# Editing a nanobody against a Micromonospora cell wall-binding protein

The target, a Micromonospora cell wall-binding protein or possibly one domain of it: MSGVSLTLHAMTTWLYAYDGGKPFAWTSDGRDYWIVGGSTWWARRDGKWLYSPRGRVVGYFDGQTVYDSDTHRPAYFVG

The starting nanobody: QVQLVESGGGLVQAGDSLRLSCAASGLTSPIKALGWFRQAPGREREFVASIDLDTGITYGTDSVKGRFAISRDNAKNTMYLQMNSLKPEDTAVYYCAAGEYRGDLLTFKYWGQGTQVTVSS

Both chains are numbered sequentially, without an antibody numbering scheme. The site spans target strands carrying Trp34, Thr40, Trp41, Trp42 and Arg44, and loops carrying Arg31, Ser39, Ser52, Pro53, Arg54 and Arg56. The nanobody meets it with CDR3, CDR2 and part of its framework.

All structures and binding effects here are model predictions, not experimental findings. Each candidate edits the template, the best nanobody so far, and is compared with it.

## Tyr59→Glu + Arg102→Val

Tyr59 in CDR2 rests against the target's Trp41 and Arg44, while Arg102 in CDR3 has no lasting contact. In silico, the pair should raise affinity, and it becomes the template.

Glu59 forms a salt bridge with Arg44, and Val102 makes no consistent contact. Charge pairing is a plausible reason, though either edit could contribute.

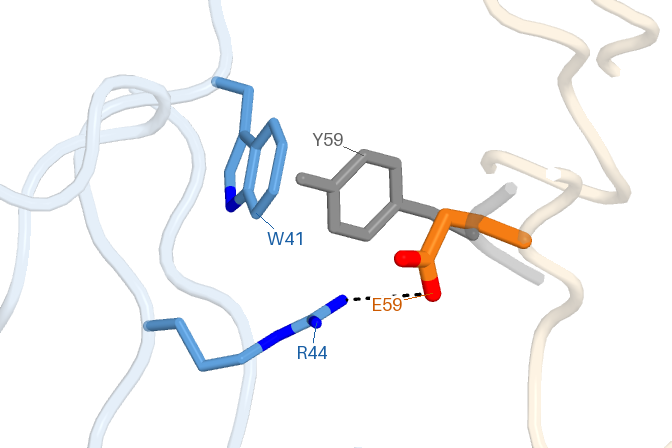
Tyr59→Glu beside Trp41 and Arg44, with the old side chain gray, the new one orange and target residues blue. Here and below, any dashes link polar atoms that lie close in one sampled model; the description keeps to bonds found in a majority of the models.

## Leu105→Ser

Leu105 in CDR3 lies against the target's Thr40 and Trp42. Checked in silico, serine looks like an upgrade and is carried forward.

Ser105 only grazes Thr40, Trp41, Trp42 and Pro53. The contacts do not explain the gain, though a smaller residue may let the loop settle.

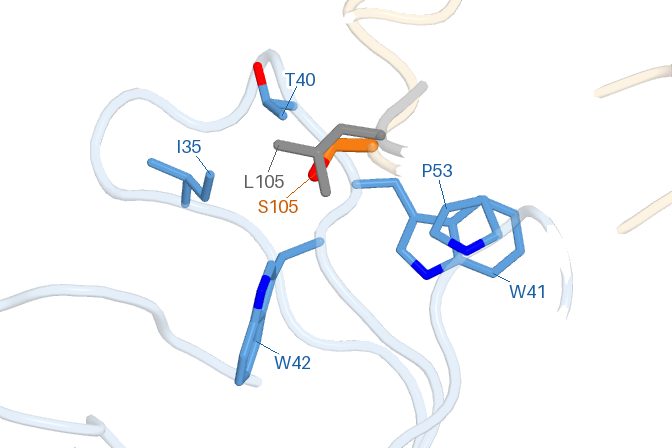
Leu105→Ser among target Ile35, Thr40, Trp41, Trp42 and Pro53.

## Glu59→Ser + Phe108→Tyr

Glu59 pairs with the target's Arg44. Phe108 in CDR3 leans on target Trp34 and makes a backbone-to-backbone hydrogen bond with Ser39. The pair is a probable wash, so the template stays.

Ser59 hydrogen-bonds to Arg44, and Tyr108 keeps both contacts. Each seems an adequate substitute, although opposing effects could cancel.

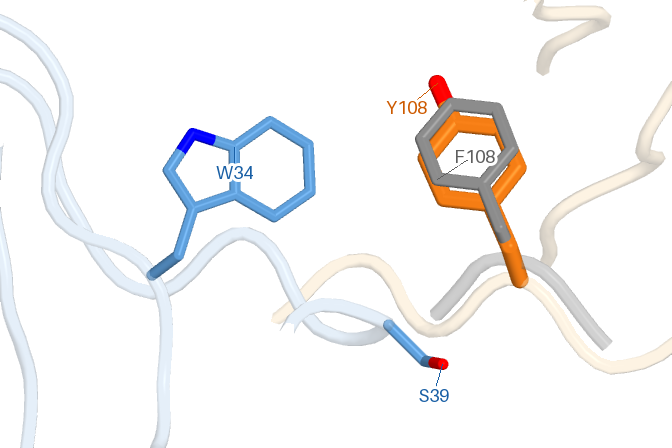
Phe108→Tyr beside target Trp34 and Ser39.

## Asp104→Ile + Thr107→Gly

In CDR3, Asp104 touches the target's Ser52 and forms a salt bridge with Arg56, while Thr107 hydrogen-bonds to Thr40. The predicted verdict is a severely impaired binder, and the edits are dropped.

No reliable binding arrangement emerges. Two polar side chains are gone and glycine may loosen the loop, but the effects cannot be separated.

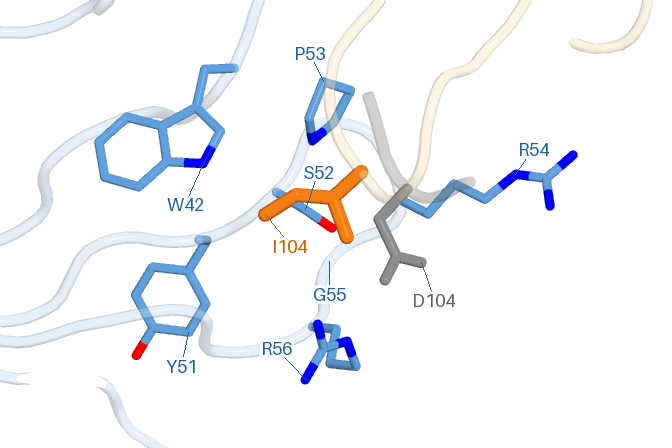
Asp104→Ile, overlaid on the template's pose, near target Ser52, Pro53, Arg54 and Arg56.

## Phe108→Ser

Phe108 offers its ring to the target's Trp34 and its backbone to Ser39. In silico, serine should lower affinity, so phenylalanine stays.

The backbone bond survives, but the Trp34 contact disappears. Burying a ring against this tryptophan probably adds something the bond alone cannot supply.

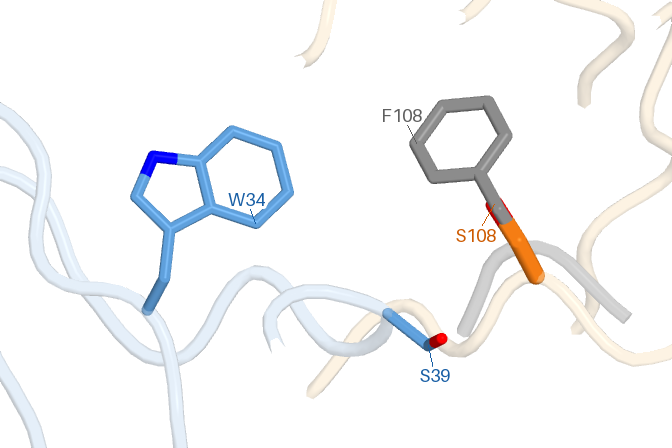
Phe108→Ser beside target Trp34 and Ser39.

## Tyr101→Leu + Asp104→Ile

Tyr101 in CDR3 lies along the target's Arg54, and Asp104 engages Ser52 and Arg56. Checked in silico, the pair looks like a major downgrade and is discarded.

Leu101 still touches Arg54, and Ile104 meets Ser52, Arg56 and Val58 without a salt bridge. The nanobody's Asp52 and Asp54 both gain salt bridges to target Arg54. Losing the ring or adding bulk at 104 may outweigh these gains.

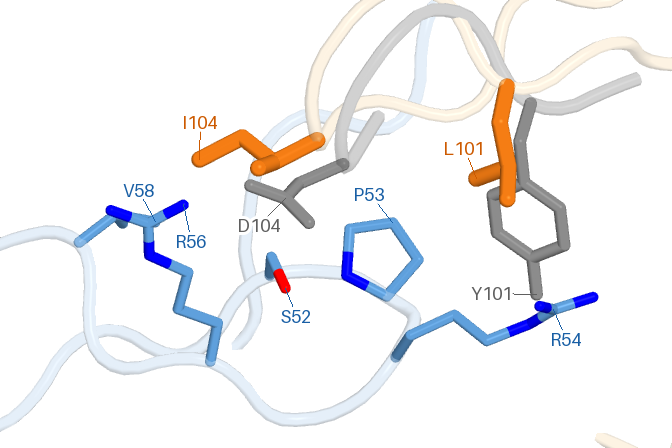
Tyr101→Leu + Asp104→Ile near target Ser52, Pro53, Arg54, Arg56 and Val58.

## Leu106→Ile

Leu106 in CDR3 sits against the target's Trp41 and Pro53 and bonds backbone to backbone with Trp41. Isoleucine is a probable large impairment, so leucine remains.

Those contacts persist, and the backbone of nanobody Gly103 gains a hydrogen bond to target Arg54, leaving the loss unexplained. Branching closer to the backbone may spoil a close fit.

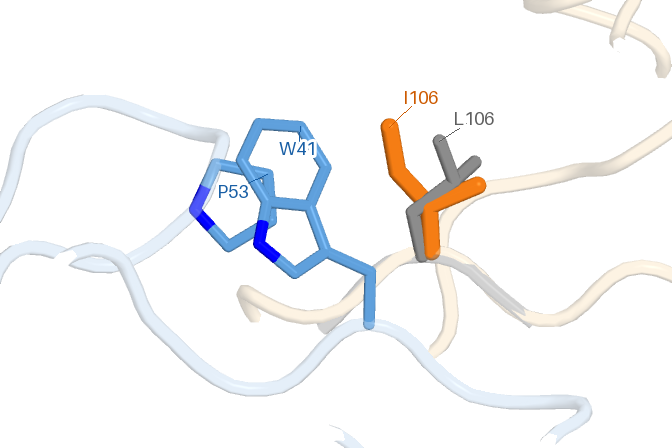
Leu106→Ile beside target Trp41 and Pro53.

## Phe108→Pro

Phe108 contacts the target's Trp34 and Ser39. The computed verdict on proline is a greatly impaired binder, and the template is unchanged.

Pro108 touches Ser39 but loses the backbone bond and Trp34. Nanobody Phe37 also leaves Trp34 and, with Trp111, meets Ser39. Proline has neither an amide hydrogen nor an aromatic ring, which probably unsettles this whole patch.

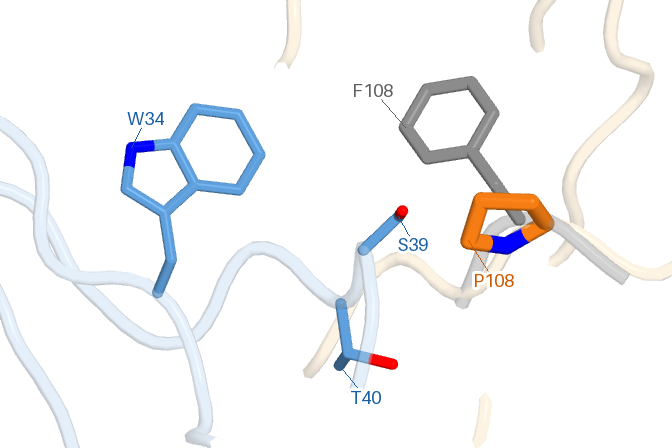
Phe108→Pro beside target Trp34, Ser39 and Thr40.

## Asp104→Val

Asp104 touches the target's Ser52 and pairs with Arg56. In silico, valine should raise affinity, and this candidate becomes the template.

Val104 keeps Ser52 and gives up the salt bridge. Target Arg54 gains salt bridges from the nanobody's Asp52 and Asp54 and a hydrogen bond from Tyr101. Better engagement of Arg54 may repay the loss. The same bridges appeared with Tyr101→Leu + Asp104→Ile, however, so they are not sufficient alone.

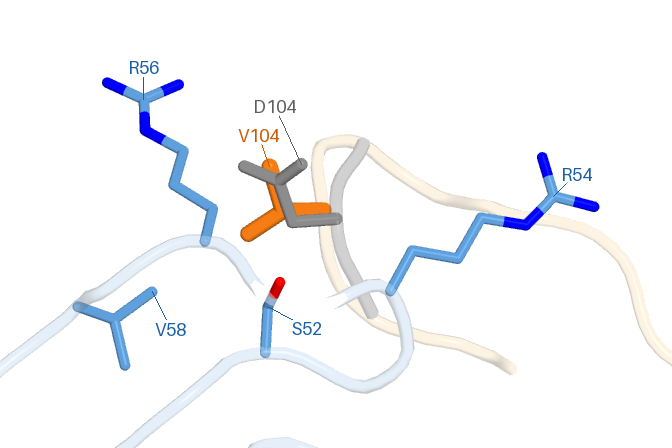
Asp104→Val near target Ser52, Arg54, Arg56 and Val58.

## Tyr101→Leu

Tyr101 now lies against the target's Pro53 and Arg54 and hydrogen-bonds to Arg54. Checked in silico, leucine looks like a downgrade and is not kept.

Leu101 retains only the packing against Arg54. A flat ring probably covers the proline and arginine better than a branched chain does.

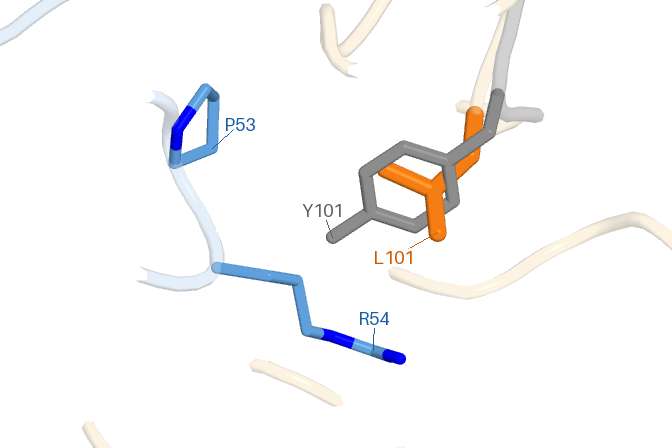
Tyr101→Leu beside target Pro53 and Arg54.

## Phe108→Gly

Phe108 joins the target at Trp34 and Ser39. Glycine is a probable severe impairment and is rejected.

The nanobody has no dependable placement. Like serine, glycine offers Trp34 no ring, and its flexibility may also undermine the backbone bond.

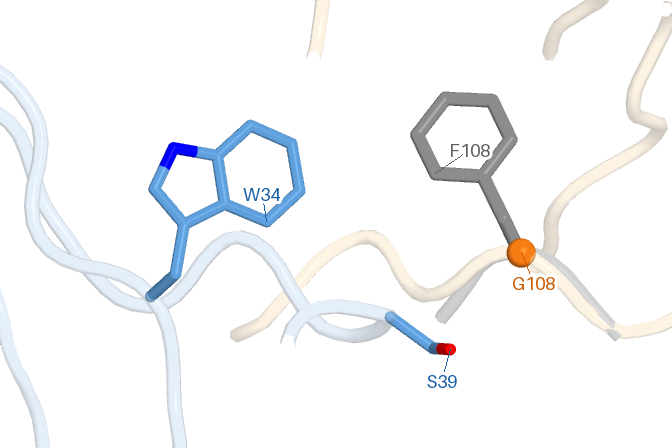
Phe108→Gly, overlaid on the template's pose, beside target Trp34 and Ser39.

## Leu106→Tyr + Phe108→Leu

Leu106 touches the target's Trp41 and Pro53, Phe108 touches Trp34, and both make backbone bonds to the target. The modelled verdict is a badly impaired binder, so the template stands.

The complex is too uncertain to assign contacts. Crowding at 106, the missing ring at 108, or both could be responsible.

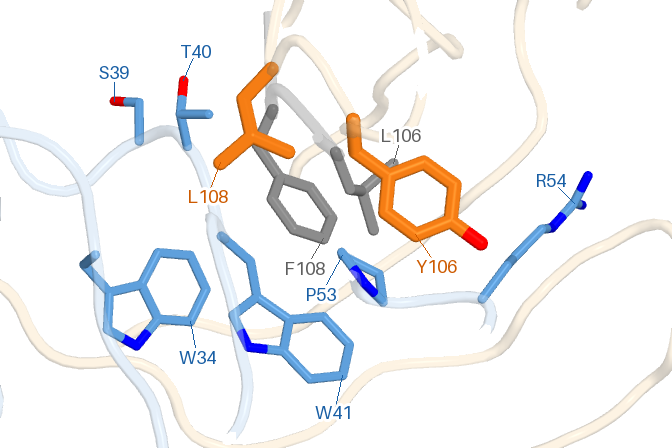
Leu106→Tyr + Phe108→Leu, overlaid on the template's pose, near target Trp34, Ser39, Trp41 and Pro53.

## Tyr101→Arg

Tyr101 covers the target's Pro53 and Arg54, hydrogen-bonding to the latter. In silico, arginine should lower affinity sharply, so tyrosine stays.

No convincing pose is found. The edit removes the ring and brings positive charge toward Arg54, so repulsion may explain why it fares worse than leucine.

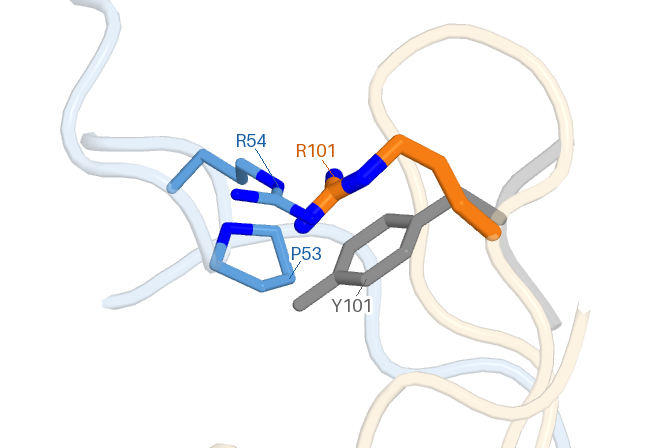
Tyr101→Arg beside target Pro53 and Arg54.

## Thr107→Ser

Thr107 hydrogen-bonds to the target's Thr40. Checked in silico, serine looks like a wash, and the template keeps threonine.

Ser107 preserves the bond and nestles against Thr40, while nanobody Tyr101 loses contact with target Pro53. The hydroxyl seems to do the work, with the methyl group optional.

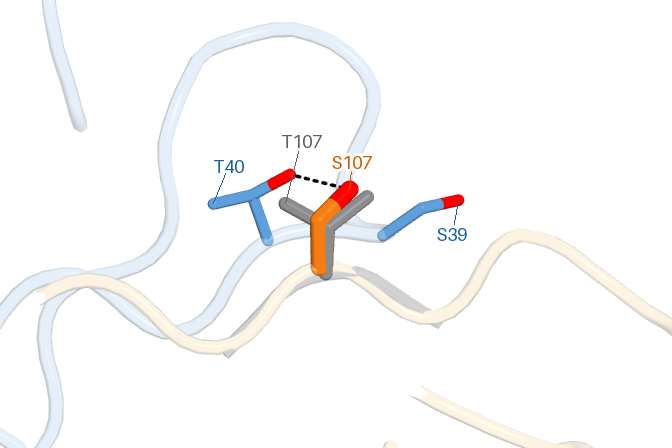
Thr107→Ser beside target Ser39 and Thr40.

## Glu59→Asp + Leu106→Arg

Glu59 touches the target's Trp41 and pairs with Arg44. Leu106 meets Pro53 and Trp41, bonding to the latter's backbone. The pair is a probable major impairment and is set aside.

All these contacts remain, so they do not explain the result. A charged arginine may suit the leucine's nonpolar surroundings poorly, but the shorter acid could also contribute.

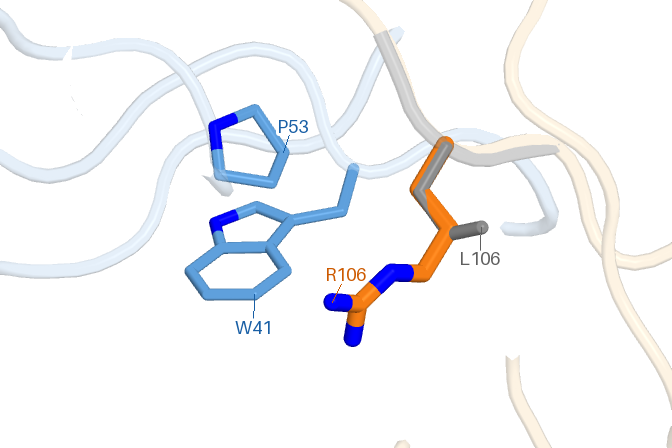
Leu106→Arg beside target Trp41 and Pro53.

## Tyr101→Phe + Val104→Thr

Tyr101 contacts the target's Pro53 and Arg54, with a hydrogen bond to Arg54, and Val104 touches Ser52. The predicted verdict is an improved binder, which becomes the template.

Phe101 keeps the packing without the hydrogen bond, suggesting that the ring matters more than the hydroxyl. Thr104 only brushes Ser52, Pro53, Arg56 and Val58. A small polar residue may suit this lightly contacted spot, but neither edit can be credited alone.

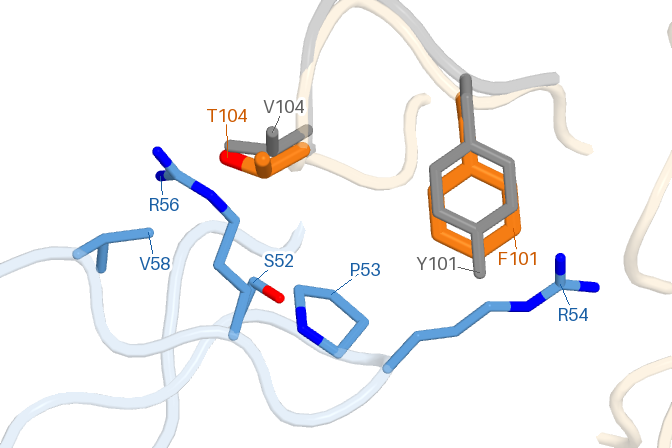
Tyr101→Phe + Val104→Thr near target Ser52, Pro53, Arg54, Arg56 and Val58.

## Asp52→Glu + Phe108→Leu

The nanobody's Asp52, in CDR2, forms a salt bridge with target Arg54, and Phe108 engages Trp34 and Ser39. In silico, the pair should lower affinity greatly, and it is dropped.

No trustworthy complex results. Losing the ring fits the earlier results at 108, though a longer acid might also disturb the Arg54 bridge.

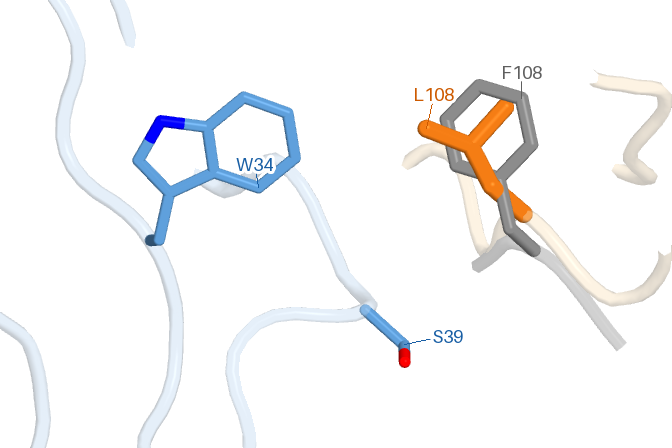
Phe108→Leu beside target Trp34 and Ser39.

## Leu106→Asn

In this template, Leu106 rests on the target's Pro53 and bonds to the Trp41 backbone. Checked in silico, asparagine looks like a steep downgrade and is not adopted.

The nanobody's position becomes uncertain. Asparagine resembles leucine in shape, so its polar amide is the likely mismatch.

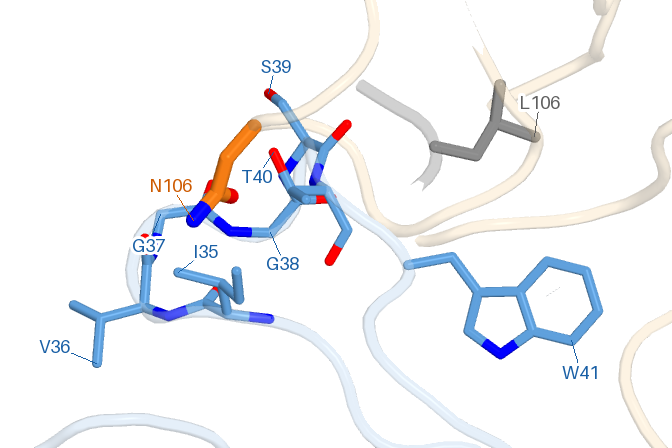
Leu106→Asn, overlaid on the template's pose, near target Ile35, Ser39, Thr40 and Trp41.

## Leu106→Tyr

Leu106 contacts the target's Pro53 and the Trp41 backbone. Tyrosine alone is a probable large impairment, so leucine stays.

Tyr106 keeps the backbone bond and touches Trp41 and Pro53, while nanobody Glu59 adds packing against target Arg44. The contacts give no reason for the loss. Together with the other substitutions here, it suggests a need for both leucine's shape and its nonpolar character.

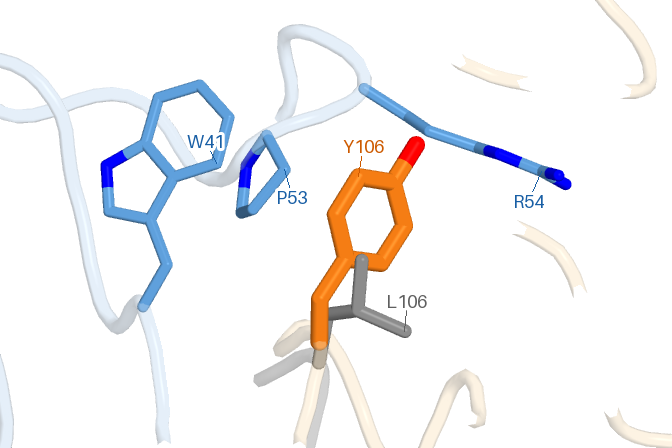
Leu106→Tyr beside target Trp41, Pro53 and Arg54.

## The resulting nanobody

The best design carries Tyr59→Glu + Tyr101→Phe + Arg102→Val + Asp104→Thr + Leu105→Ser. It is predicted to bind far better than the start, with a confidently modelled interface.

Its sequence: QVQLVESGGGLVQAGDSLRLSCAASGLTSPIKALGWFRQAPGREREFVASIDLDTGITEGTDSVKGRFAISRDNAKNTMYLQMNSLKPEDTAVYYCAAGEFVGTSLTFKYWGQGTQVTVSS

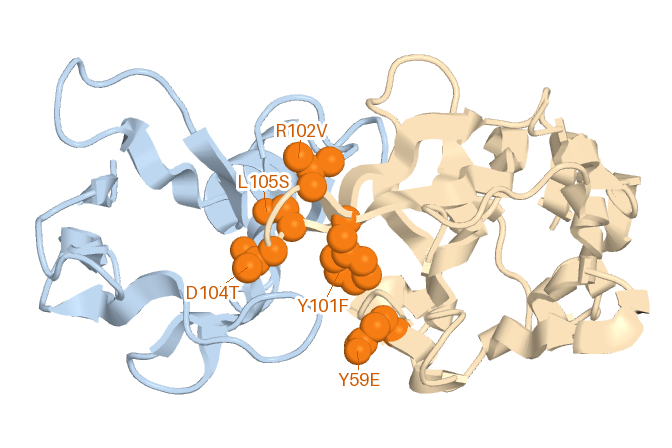
The whole final complex, with the target pale blue, the nanobody pale orange and side chains that differ from the start as orange spheres.

## What the target wants from a binder

The predictions favor a CDR3 whose backbone pairs with the target at Trp41 and Ser39, through nanobody positions 106 and 108. Position 106 prefers leucine over every alternative tried. Position 108 favors an aromatic ring against target Trp34, which framework Phe37 and Phe47 also contact. Between them, threonine or serine at 107 supplies a hydroxyl to target Thr40.

The models also favor a ring at nanobody position 101, over target Pro53 and Arg54, and acidic CDR2 residues facing the target's arginines: Asp52 and Asp54 for Arg54, and Glu59 for Arg44. Serine at 59 appears tolerated, at least alongside Tyr108. Positions 104 and 105 do well with small residues, valine or threonine at the first and serine at the second, and the salt bridge to target Arg56 appears dispensable.

The predictions argue against replacing Leu106, removing the ring at 101 or 108, and placing positive charge at 101 beside target Arg54. Isoleucine at 104 is also suspect, though it was only tried alongside other edits.